# Refining an antibody against an XRE family transcriptional regulator

The starting design is an antibody Fv, with heavy chain (HC) and light chain (LC) variable domains, modelled on a transcriptional regulator of the XRE family. Nothing here is measured: every structure and outcome is a computed prediction.

Target: MEKINNNLTSWDDHLDNKYGKQGTTTREKYEQEFEAFKIGVLIQEARKKQHLTQEQLAEKVGTTKNYISRIENNASDIRLSTLMRIISEGLGGHLKLSVDI

Starting design: VH: QVQLVQSGAEVKKPGSSVKVSCKASGGTLYFYRISWVRQAPGQGLEWMGWILMLRDRTNYAQKFQGRVIITADESSNTAYMELNSLKSEDTAVYYCAKGRGLYYIEIPGDEDPIRPIWGQGTMVTVSS VL: DIVLTQTPLSLPVSLGDQASISCRSSQSVVDSDGNNDLHWYLQKPGQSPKLLIYKVSNRLSGVPDRFSGSGSGTDFTLKISRVEAEDLGVYFCSQEGRGGRLTFGAGTKLELK

Computed backbone of the complex, before any changes:
């Protein structure tokens, strides 16, 4: 069962402050660069580099192996804030992006 | 760790074209600027341009504008540089290089996303 | 475009000497985040360039601590406290400008006297 964490709201606020609110031209341009399946590739590569199985990563973030597999294969519309939580809590990392706006 | 392997040496006649490949293993090129840099015998390094698959963009040095075409194929994880209308002064070693990531996961102690990786170089000789 | 001027172009040394290489840029290399995007490479004969120091002073893992970088704005220096045989080769400064355009210095050949 997936757990909702208040830190996801904090990431949404950060994105709003830095790139504008959802629906603005600037925010839409930023969001296009974070295609969910491409973030899944980054997550998979980082997971493998740390020698973690999908099940081990799932345990660290409080979800299922199947959910991690979906994320890595870009099988659904997953919020960027959720992906950032998985990166920080599961992999100990931070998503970095340099964007010309 | 990403490794870049380039196509083999080529001997070309003036006026012809060359296309050099740069295949990556150990990670995707998609998130990185992939630059092409050349070095004539005994000379310094000369940047030719880059491609960024993430944004479907290229950027060329003014000197090569109109003669160079840089492309990439995401499915094969390969970048290409084509230089047209070759002259003798185009004789050089051509390198591809993965720059720092524009889109990556930063993990403390992991330098891979910021470490530039260079291919082994491809010698292109232009002679009649 | 930014021009990087390295001095000297040739630096003959004896093993154990201190070596100092200068790189001067025609414009400030400070990026929008306030970082000096000036880097140092070593190229040994027959090899591709290898990064030693990024953003002026940060050594990559595996680069010996006898290498140090300093400077800001337009004037930058690479120092080698005690030259070893493995340090011989050509040193390039480089920078990344607007639009990810790369510029390289002409190189400094560190060689035995």
């Amino acid at each position: 069962m997936e757990k909702i964490n208040n830190n996801l709201t904090s990431w949404d606020d950060h994105l709003d402050n830095k790139y504008g609110k959802q629906g603005t031209t600037t925010r839409e341009k930023y969001e296009q660069e974070f295609e969910a399946f491409k973030i899944g590739v980054l997550i998979q590569e980082a997971r493998k580099k740390q020698h973690l199985t999908q099940e081990q990563l799932a345990e660290k973030v409080g979800t299922t192996k199947n959910y991690i597999s979906r994320i890595e294969n870009n099988a659904s519309d997953i919020r960027l804030s959720t992906l950032m939580r998985i990166i920080s809590e599961g992999l100990g990392g931070h998503l970095k992006l340099s964007v010309d706006i | 760790q990403v490794q870049l392997v380039q196509s083999g040496a080529e001997v070309k006649k003036p006026g012809s074209s060359v296309k050099v490949s740069c295949k990556a293993s150990g990670g995707t090129l998609y998130f990185y600027r992939i630059s092409w840099v050349r070095q004539a015998p005994g000379q310094g390094l000369e940047w030719m341009g880059w491609i960024l698959m993430l944004r479907d963009r290229t950027n060329y040095a003014q000197k090569f504008q109109g003669r160079v075409i840089i492309t990439a194929d995401e499915s094969s994880n390969t970048a290409y540089m084509e230089l047209n209308s070759l002259k003798s002064e185009d004789t050089a070693v051509y390198y591809c290089a993965k720059g720092r990531g524009l889109y990556y996961i930063e993990i403390p102690g992991d330098e891979d996303p910021i470490r530039p990786i260079w291919g082994q170089g491809t010698m292109v000789t232009v002679s009649s | 475009d930014i021009v990087l001027t390295q001095t000297p172009l040739s630096l003959p040394v004896s093993l154990g000497d201190q070596a100092s290489i200068s790189c001067r840029s025609s414009q400030s290399v400070v990026d929008s985040d306030g970082n000096n995007d000036l880097h140092w490479y070593l190229q040994k004969p027959g090899q591709s360039p290898k990064l030693l120091i990024y953003k002026v002073s940060n050594r990559l893992s595996g680069v010996p601590d006898r290498f140090s970088g300093s400077g800001s704005g337009t004037d930058f220096t690479l120092k080698i406290s005690r030259v070893e045989a493995e340090d011989l080769g050509v040193y390039f400064c480089s920078q990344e400008g607007r639009g990810g355009r790369l510029t390289f210095g002409a190189g400094t050949k560190l060689e035995l006297k």

Residues are numbered sequentially along each chain, not by an antibody scheme. Antibody residues carry HC or LC, and those without a prefix belong to the target.

CDR-H3 lies along a target strand and the adjoining loop, with HC L102, HC Y104 and HC E106 making backbone hydrogen bonds to S98, K96 and H94, respectively. Between them, HC Y103 rests on L97, and HC I105 sits against L42, I43, I87 and G93. Further along, HC D110 and HC D112 form salt bridges with K49. In CDR-H1, HC T28 meets E45, HC Y30 covers K38, and HC F31 touches K38 and L42. Framework residue HC E74 also pairs with K38.

Each step makes replacements in the current lead, the best design so far.

## Step 1: HC Y30G and HC F31D

With HC Y30G and HC F31D, the binder should hold the target about as avidly as the current lead does. Glycine gives up the tyrosine's contact with K38, while aspartate keeps K38 but loses L42. The pose shifts, breaking the HC E74 salt bridge and parting HC I105 from G93. Possibly in compensation, HC R55 pairs with E35 and HC G101 gains a backbone hydrogen bond to S98. The lead stays.

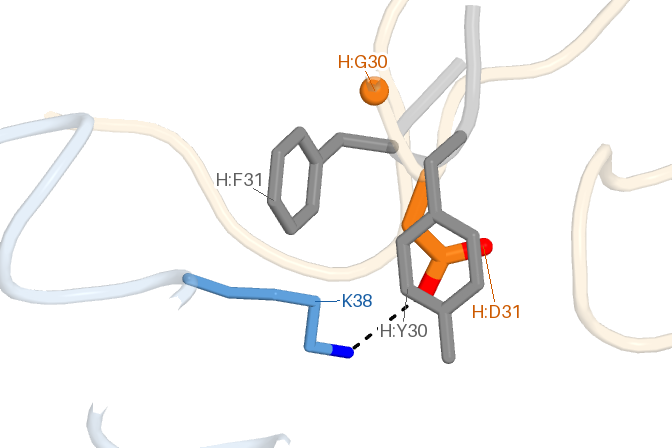
HC Y30G and HC F31D near K38, with the old binder laid onto the new pose; old side chains are gray, new ones orange and target residues blue. Here and below, any dashes link polar atoms that lie close in one sampled model; the discussion ignores those that don't recur across predictions.

## Step 2: HC Y104E

With HC Y104E in place, predicted binding is much the same. Glutamate keeps the backbone hydrogen bond to K96 but loses the ring's packing, and no salt bridge with the lysine appears. In a shifted pose, HC R57 pairs with D100 and HC I105 leaves G93. The backbone may matter more here than the side chain. The tyrosine is retained.

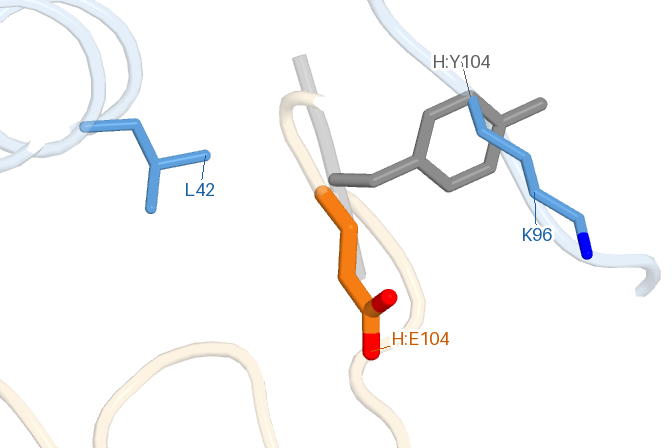
HC Y104E with L42 and K96.

## Step 3: HC L102V

HC L102V improves predicted binding over the current lead. Both residues make the same backbone hydrogen bond with S98, so although the pose shifts, the contacts do not explain the gain. Valine is smaller and favors extended backbones, which may suit a loop running alongside a strand. This variant becomes the lead.

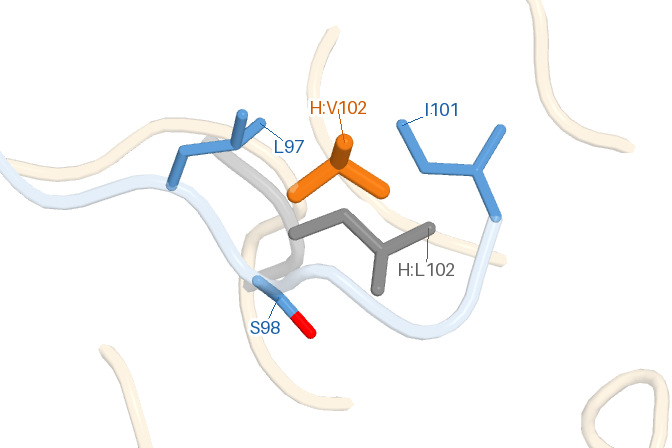
HC L102V with L97, S98 and I101, the old binder laid onto the new pose.

## Step 4: HC I107Y

HC I107Y leaves modelled affinity far lower. The CDR-H3 isoleucine only grazes A46, Q50, L91, G92 and G93, whereas tyrosine presses against all but A46. Meanwhile, HC I105 loses I43. The large ring may gain its contacts by lifting that neighbor from its hydrophobic seat. The replacement is dropped.

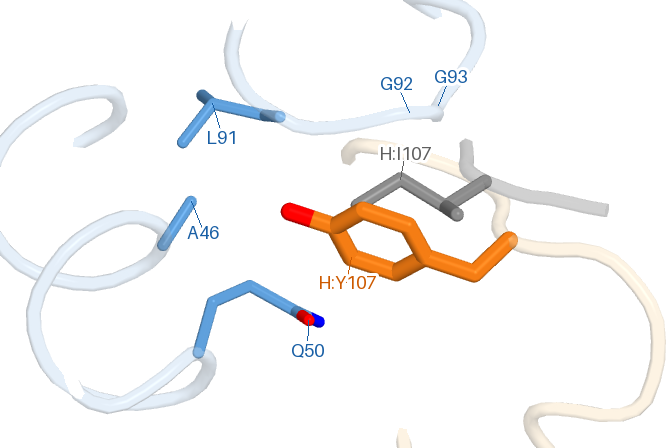
HC I107Y among A46, Q50, L91, G92 and G93.

## Step 5: HC I105Y and HC D110T

For HC I105Y with HC D110T, the prediction is a large decrease in binding. The model cannot place this variant reliably, so its contacts are unknown. Tyrosine may be too bulky for the isoleucine's site by L42, I43, I87 and G93, and threonine lacks the charge that paired with K49. Either could be responsible, and neither is kept.

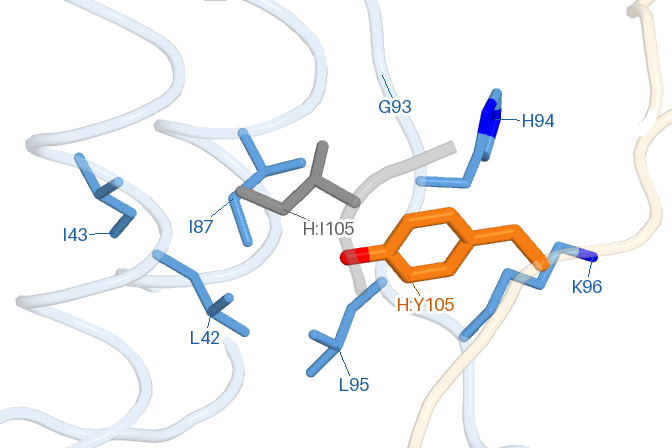
HC I105Y with L42, I43, I87 and G93 through K96, the variant laid onto the earlier design's pose.

## Step 6: HC Y103R and LC R98N

Making HC Y103R and LC R98N is expected to loosen the binder's hold greatly. No trustworthy pose emerges. In the lead, HC Y103 lies against W11 and L97, while LC R98 in CDR-L3 has no stable contact. Putting a charge among hydrophobic side chains is a plausible cause, but the LC replacement cannot be excluded. Both are discarded.

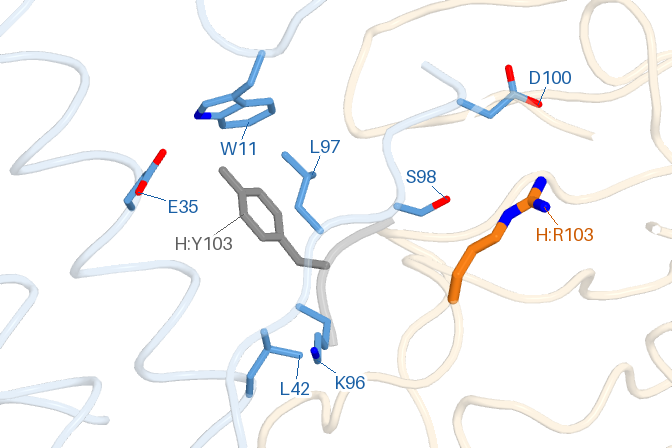
HC Y103R with W11, E35, L42, K96, L97, S98 and D100, the variant laid onto the earlier design's pose.

## Step 7: HC I107F

The binder with HC I107F should bind less avidly than the current lead. Phenylalanine turns the light touches on A46, Q50, L91, G92 and G93 into close packing. However, the pose shifts, HC T28 loses its hydrogen bond to E45, and HC I105 again loses I43. Since this ring has no hydroxyl, bulk is the likelier problem shared with tyrosine. Isoleucine stays.

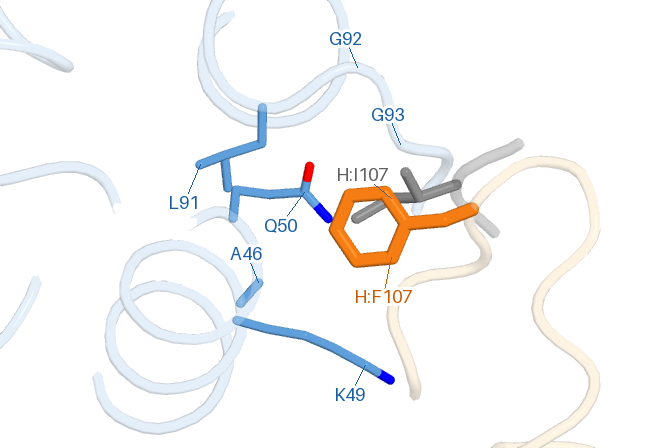
HC I107F among A46, K49, Q50, L91, G92 and G93.

## Step 8: HC R33Q

With HC R33Q, the model suggests about the same binding. This CDR-H1 position trades a hydrogen bond to the D100 backbone for packing on I101. HC V102 also reaches I101, and HC Y30 bonds to the A36 backbone, but LC D33 now lies near the like-charged D100. These effects may cancel. The lead is unchanged.

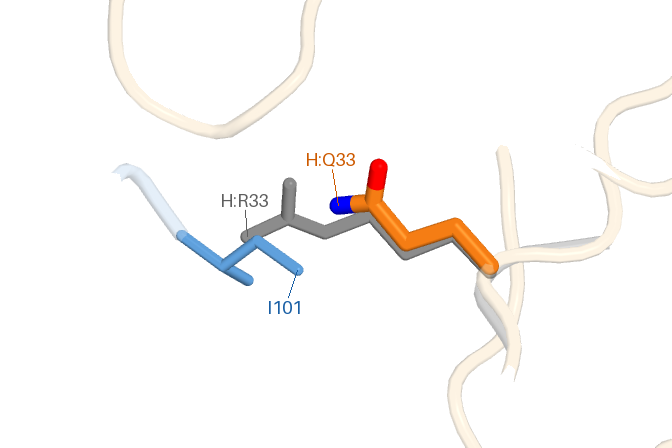
HC R33Q beside I101, the old binder laid onto the new pose.

## Step 9: LC D31N and LC N36T

Together, LC D31N and LC N36T improve computed binding. Neither original CDR-L1 residue has a lasting contact. Afterward, LC N31 brushes D100, LC T36 still has no steady partner, and HC V102 gains packing on I101. Removing a negative charge near D100 may help the target's tail settle, though the two replacements cannot be credited separately. Both are carried forward.

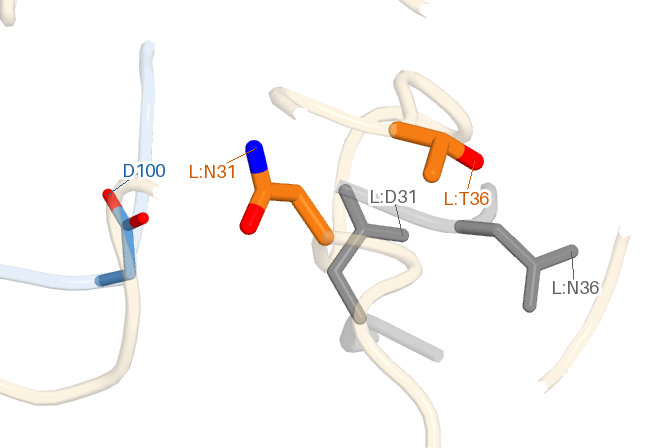
LC D31N and LC N36T with D100, the old binder laid onto the new pose.

## Step 10: HC R100I and LC S32M

HC R100I with LC S32M appears to lower predicted affinity. HC R100 in CDR-H3 lightly touches S98, and LC S32 in CDR-L1 rests against V99. Neither new side chain finds a stable contact, so the pair adds hydrophobic surface while giving up contact with the target's tail. Which loss matters more is unresolved, and the lead stands.

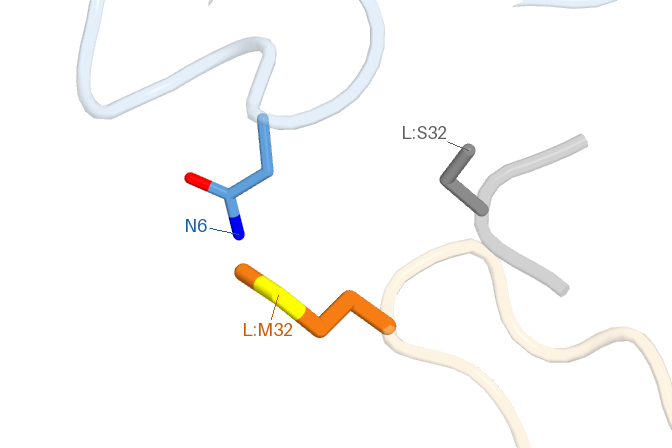
LC S32M with N6, the old binder laid onto the new pose.

## Step 11: HC V102W

For HC V102W, the computed change is a decrease in binding. Tryptophan preserves the backbone bond to S98 but lies against L97 instead of I101, and HC I105 loses G93. With valine also ahead of leucine, this position seems to prefer a compact side chain. Valine remains.

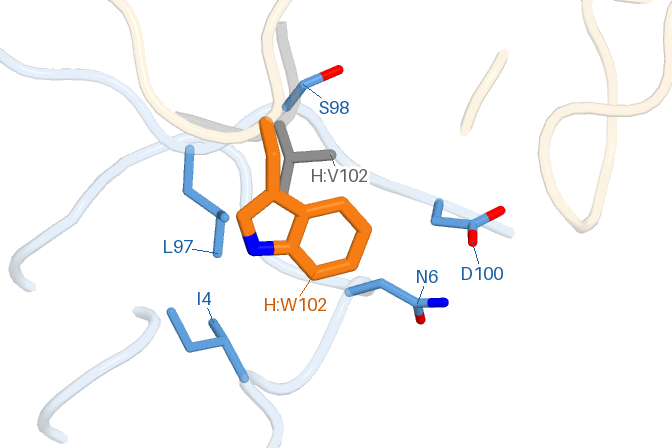
HC V102W with I4, N6, L97, S98 and D100, the old binder laid onto the new pose.

## Step 12: LC G99Y

LC G99Y makes the modelled hold neither tighter nor looser. The CDR-L3 glycine barely reaches D100, and tyrosine packs against it. A ring laid on a charged residue at the target's end probably earns little. It is not adopted.

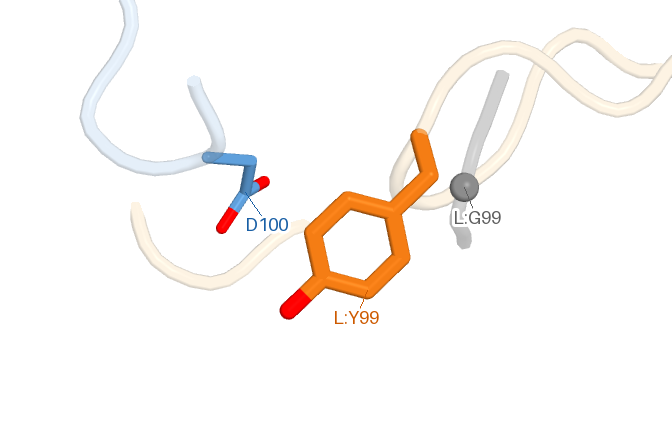
LC G99Y beside D100, the old binder laid onto the new pose.

## Step 13: HC Y103L

The binder with HC Y103L should bind more avidly than the current lead. Here tyrosine packs only on L97, while leucine also reaches F37, L42 and L95. A branched, nonpolar side chain seems to fit between the target's helix and strand better than a flat ring with a hydroxyl. This is the new lead.

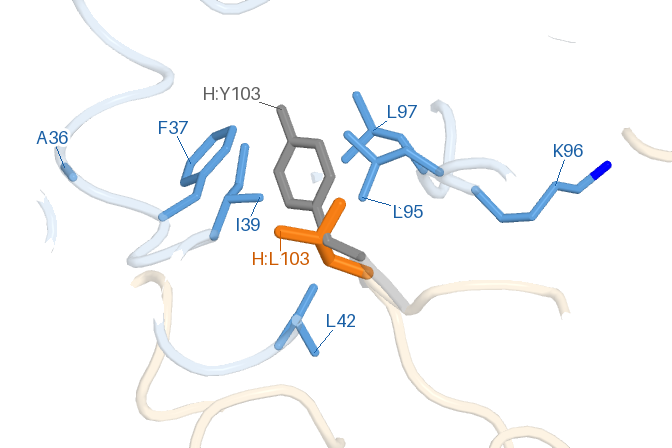
HC Y103L among A36, F37, I39, L42, L95, K96 and L97.

## Step 14: LC G99Y

With LC G99Y made in the new lead, predicted binding is again about the same. Glycine now has no consistent contact, and tyrosine once more lies on D100. The repeat suggests that this extra contact adds little in either background. Glycine is kept.

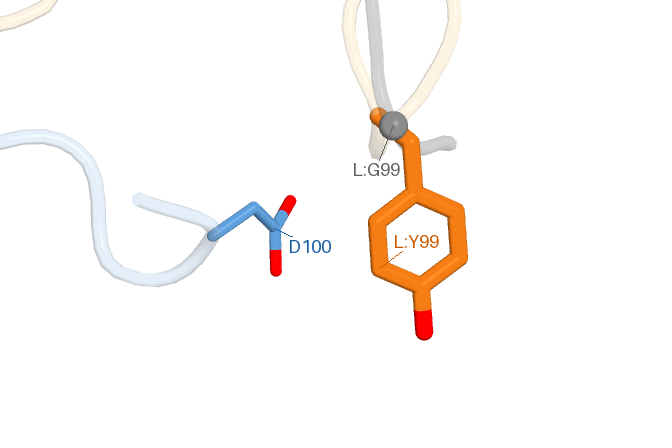
LC G99Y beside D100.

## Step 15: HC M53R and HC G101P

Under HC M53R and HC G101P, computed binding holds steady. Neither the CDR-H2 position nor the CDR-H3 one engages the target consistently, before or after. The added charge and stiffer backbone appear tolerated together, but the pair is not carried forward.

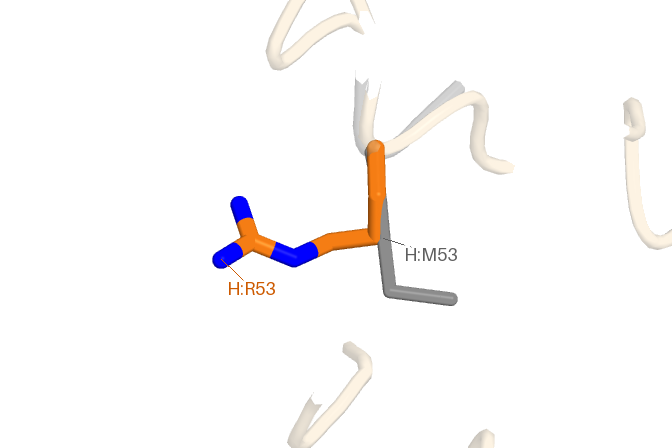
HC M53R, with no target residue close enough to be drawn.

## The resulting design

The best design is the lead from step 13, carrying HC L102V, HC Y103L, LC D31N and LC N36T. It is predicted to bind far better than the start, with a confidently modelled interface.

Final design: VH: QVQLVQSGAEVKKPGSSVKVSCKASGGTLYFYRISWVRQAPGQGLEWMGWILMLRDRTNYAQKFQGRVIITADESSNTAYMELNSLKSEDTAVYYCAKGRGVLYIEIPGDEDPIRPIWGQGTMVTVSS VL: DIVLTQTPLSLPVSLGDQASISCRSSQSVVNSDGNTDLHWYLQKPGQSPKLLIYKVSNRLSGVPDRFSGSGSGTDFTLKISRVEAEDLGVYFCSQEGRGGRLTFGAGTKLELK

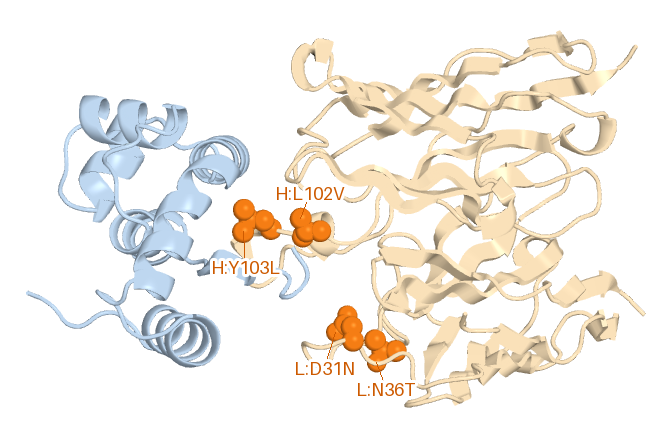
The whole final complex, with the target pale blue, the binder pale orange and side chains that differ from the start as orange spheres.

## What the target wants

The predictions favor a CDR-H3 whose backbone pairs with S98, K96 and H94 through HC positions 102, 104 and 106. They prefer compact valine at HC 102, beside I101, and leucine at HC 103, against F37, L42, L95 and L97. HC I105 covers L42, I43, I87 and G93 and looks worth preserving, as do the K49 salt bridges from HC D110 and HC D112.

Around this core, the final model has CDR-H1 against K38, V41, L42 and E45, HC E74 paired with K38, and HC L54 and HC R55 on F37. The aromatic side chains at HC 30, 31 and 104 appear replaceable. Neutral LC N31, on the edge near D100, is favored together with LC T36.

The predictions argue against bulky rings at HC 102 and HC 107. Less certainly, since each came with another replacement, they discourage arginine at HC 103, tyrosine at HC 105, losing the acid at HC 110, and hydrophobic residues at HC 100 and LC 32. Overall, they favor aliphatic side chains that fit the hydrophobic patch over larger ones that simply touch more of the target.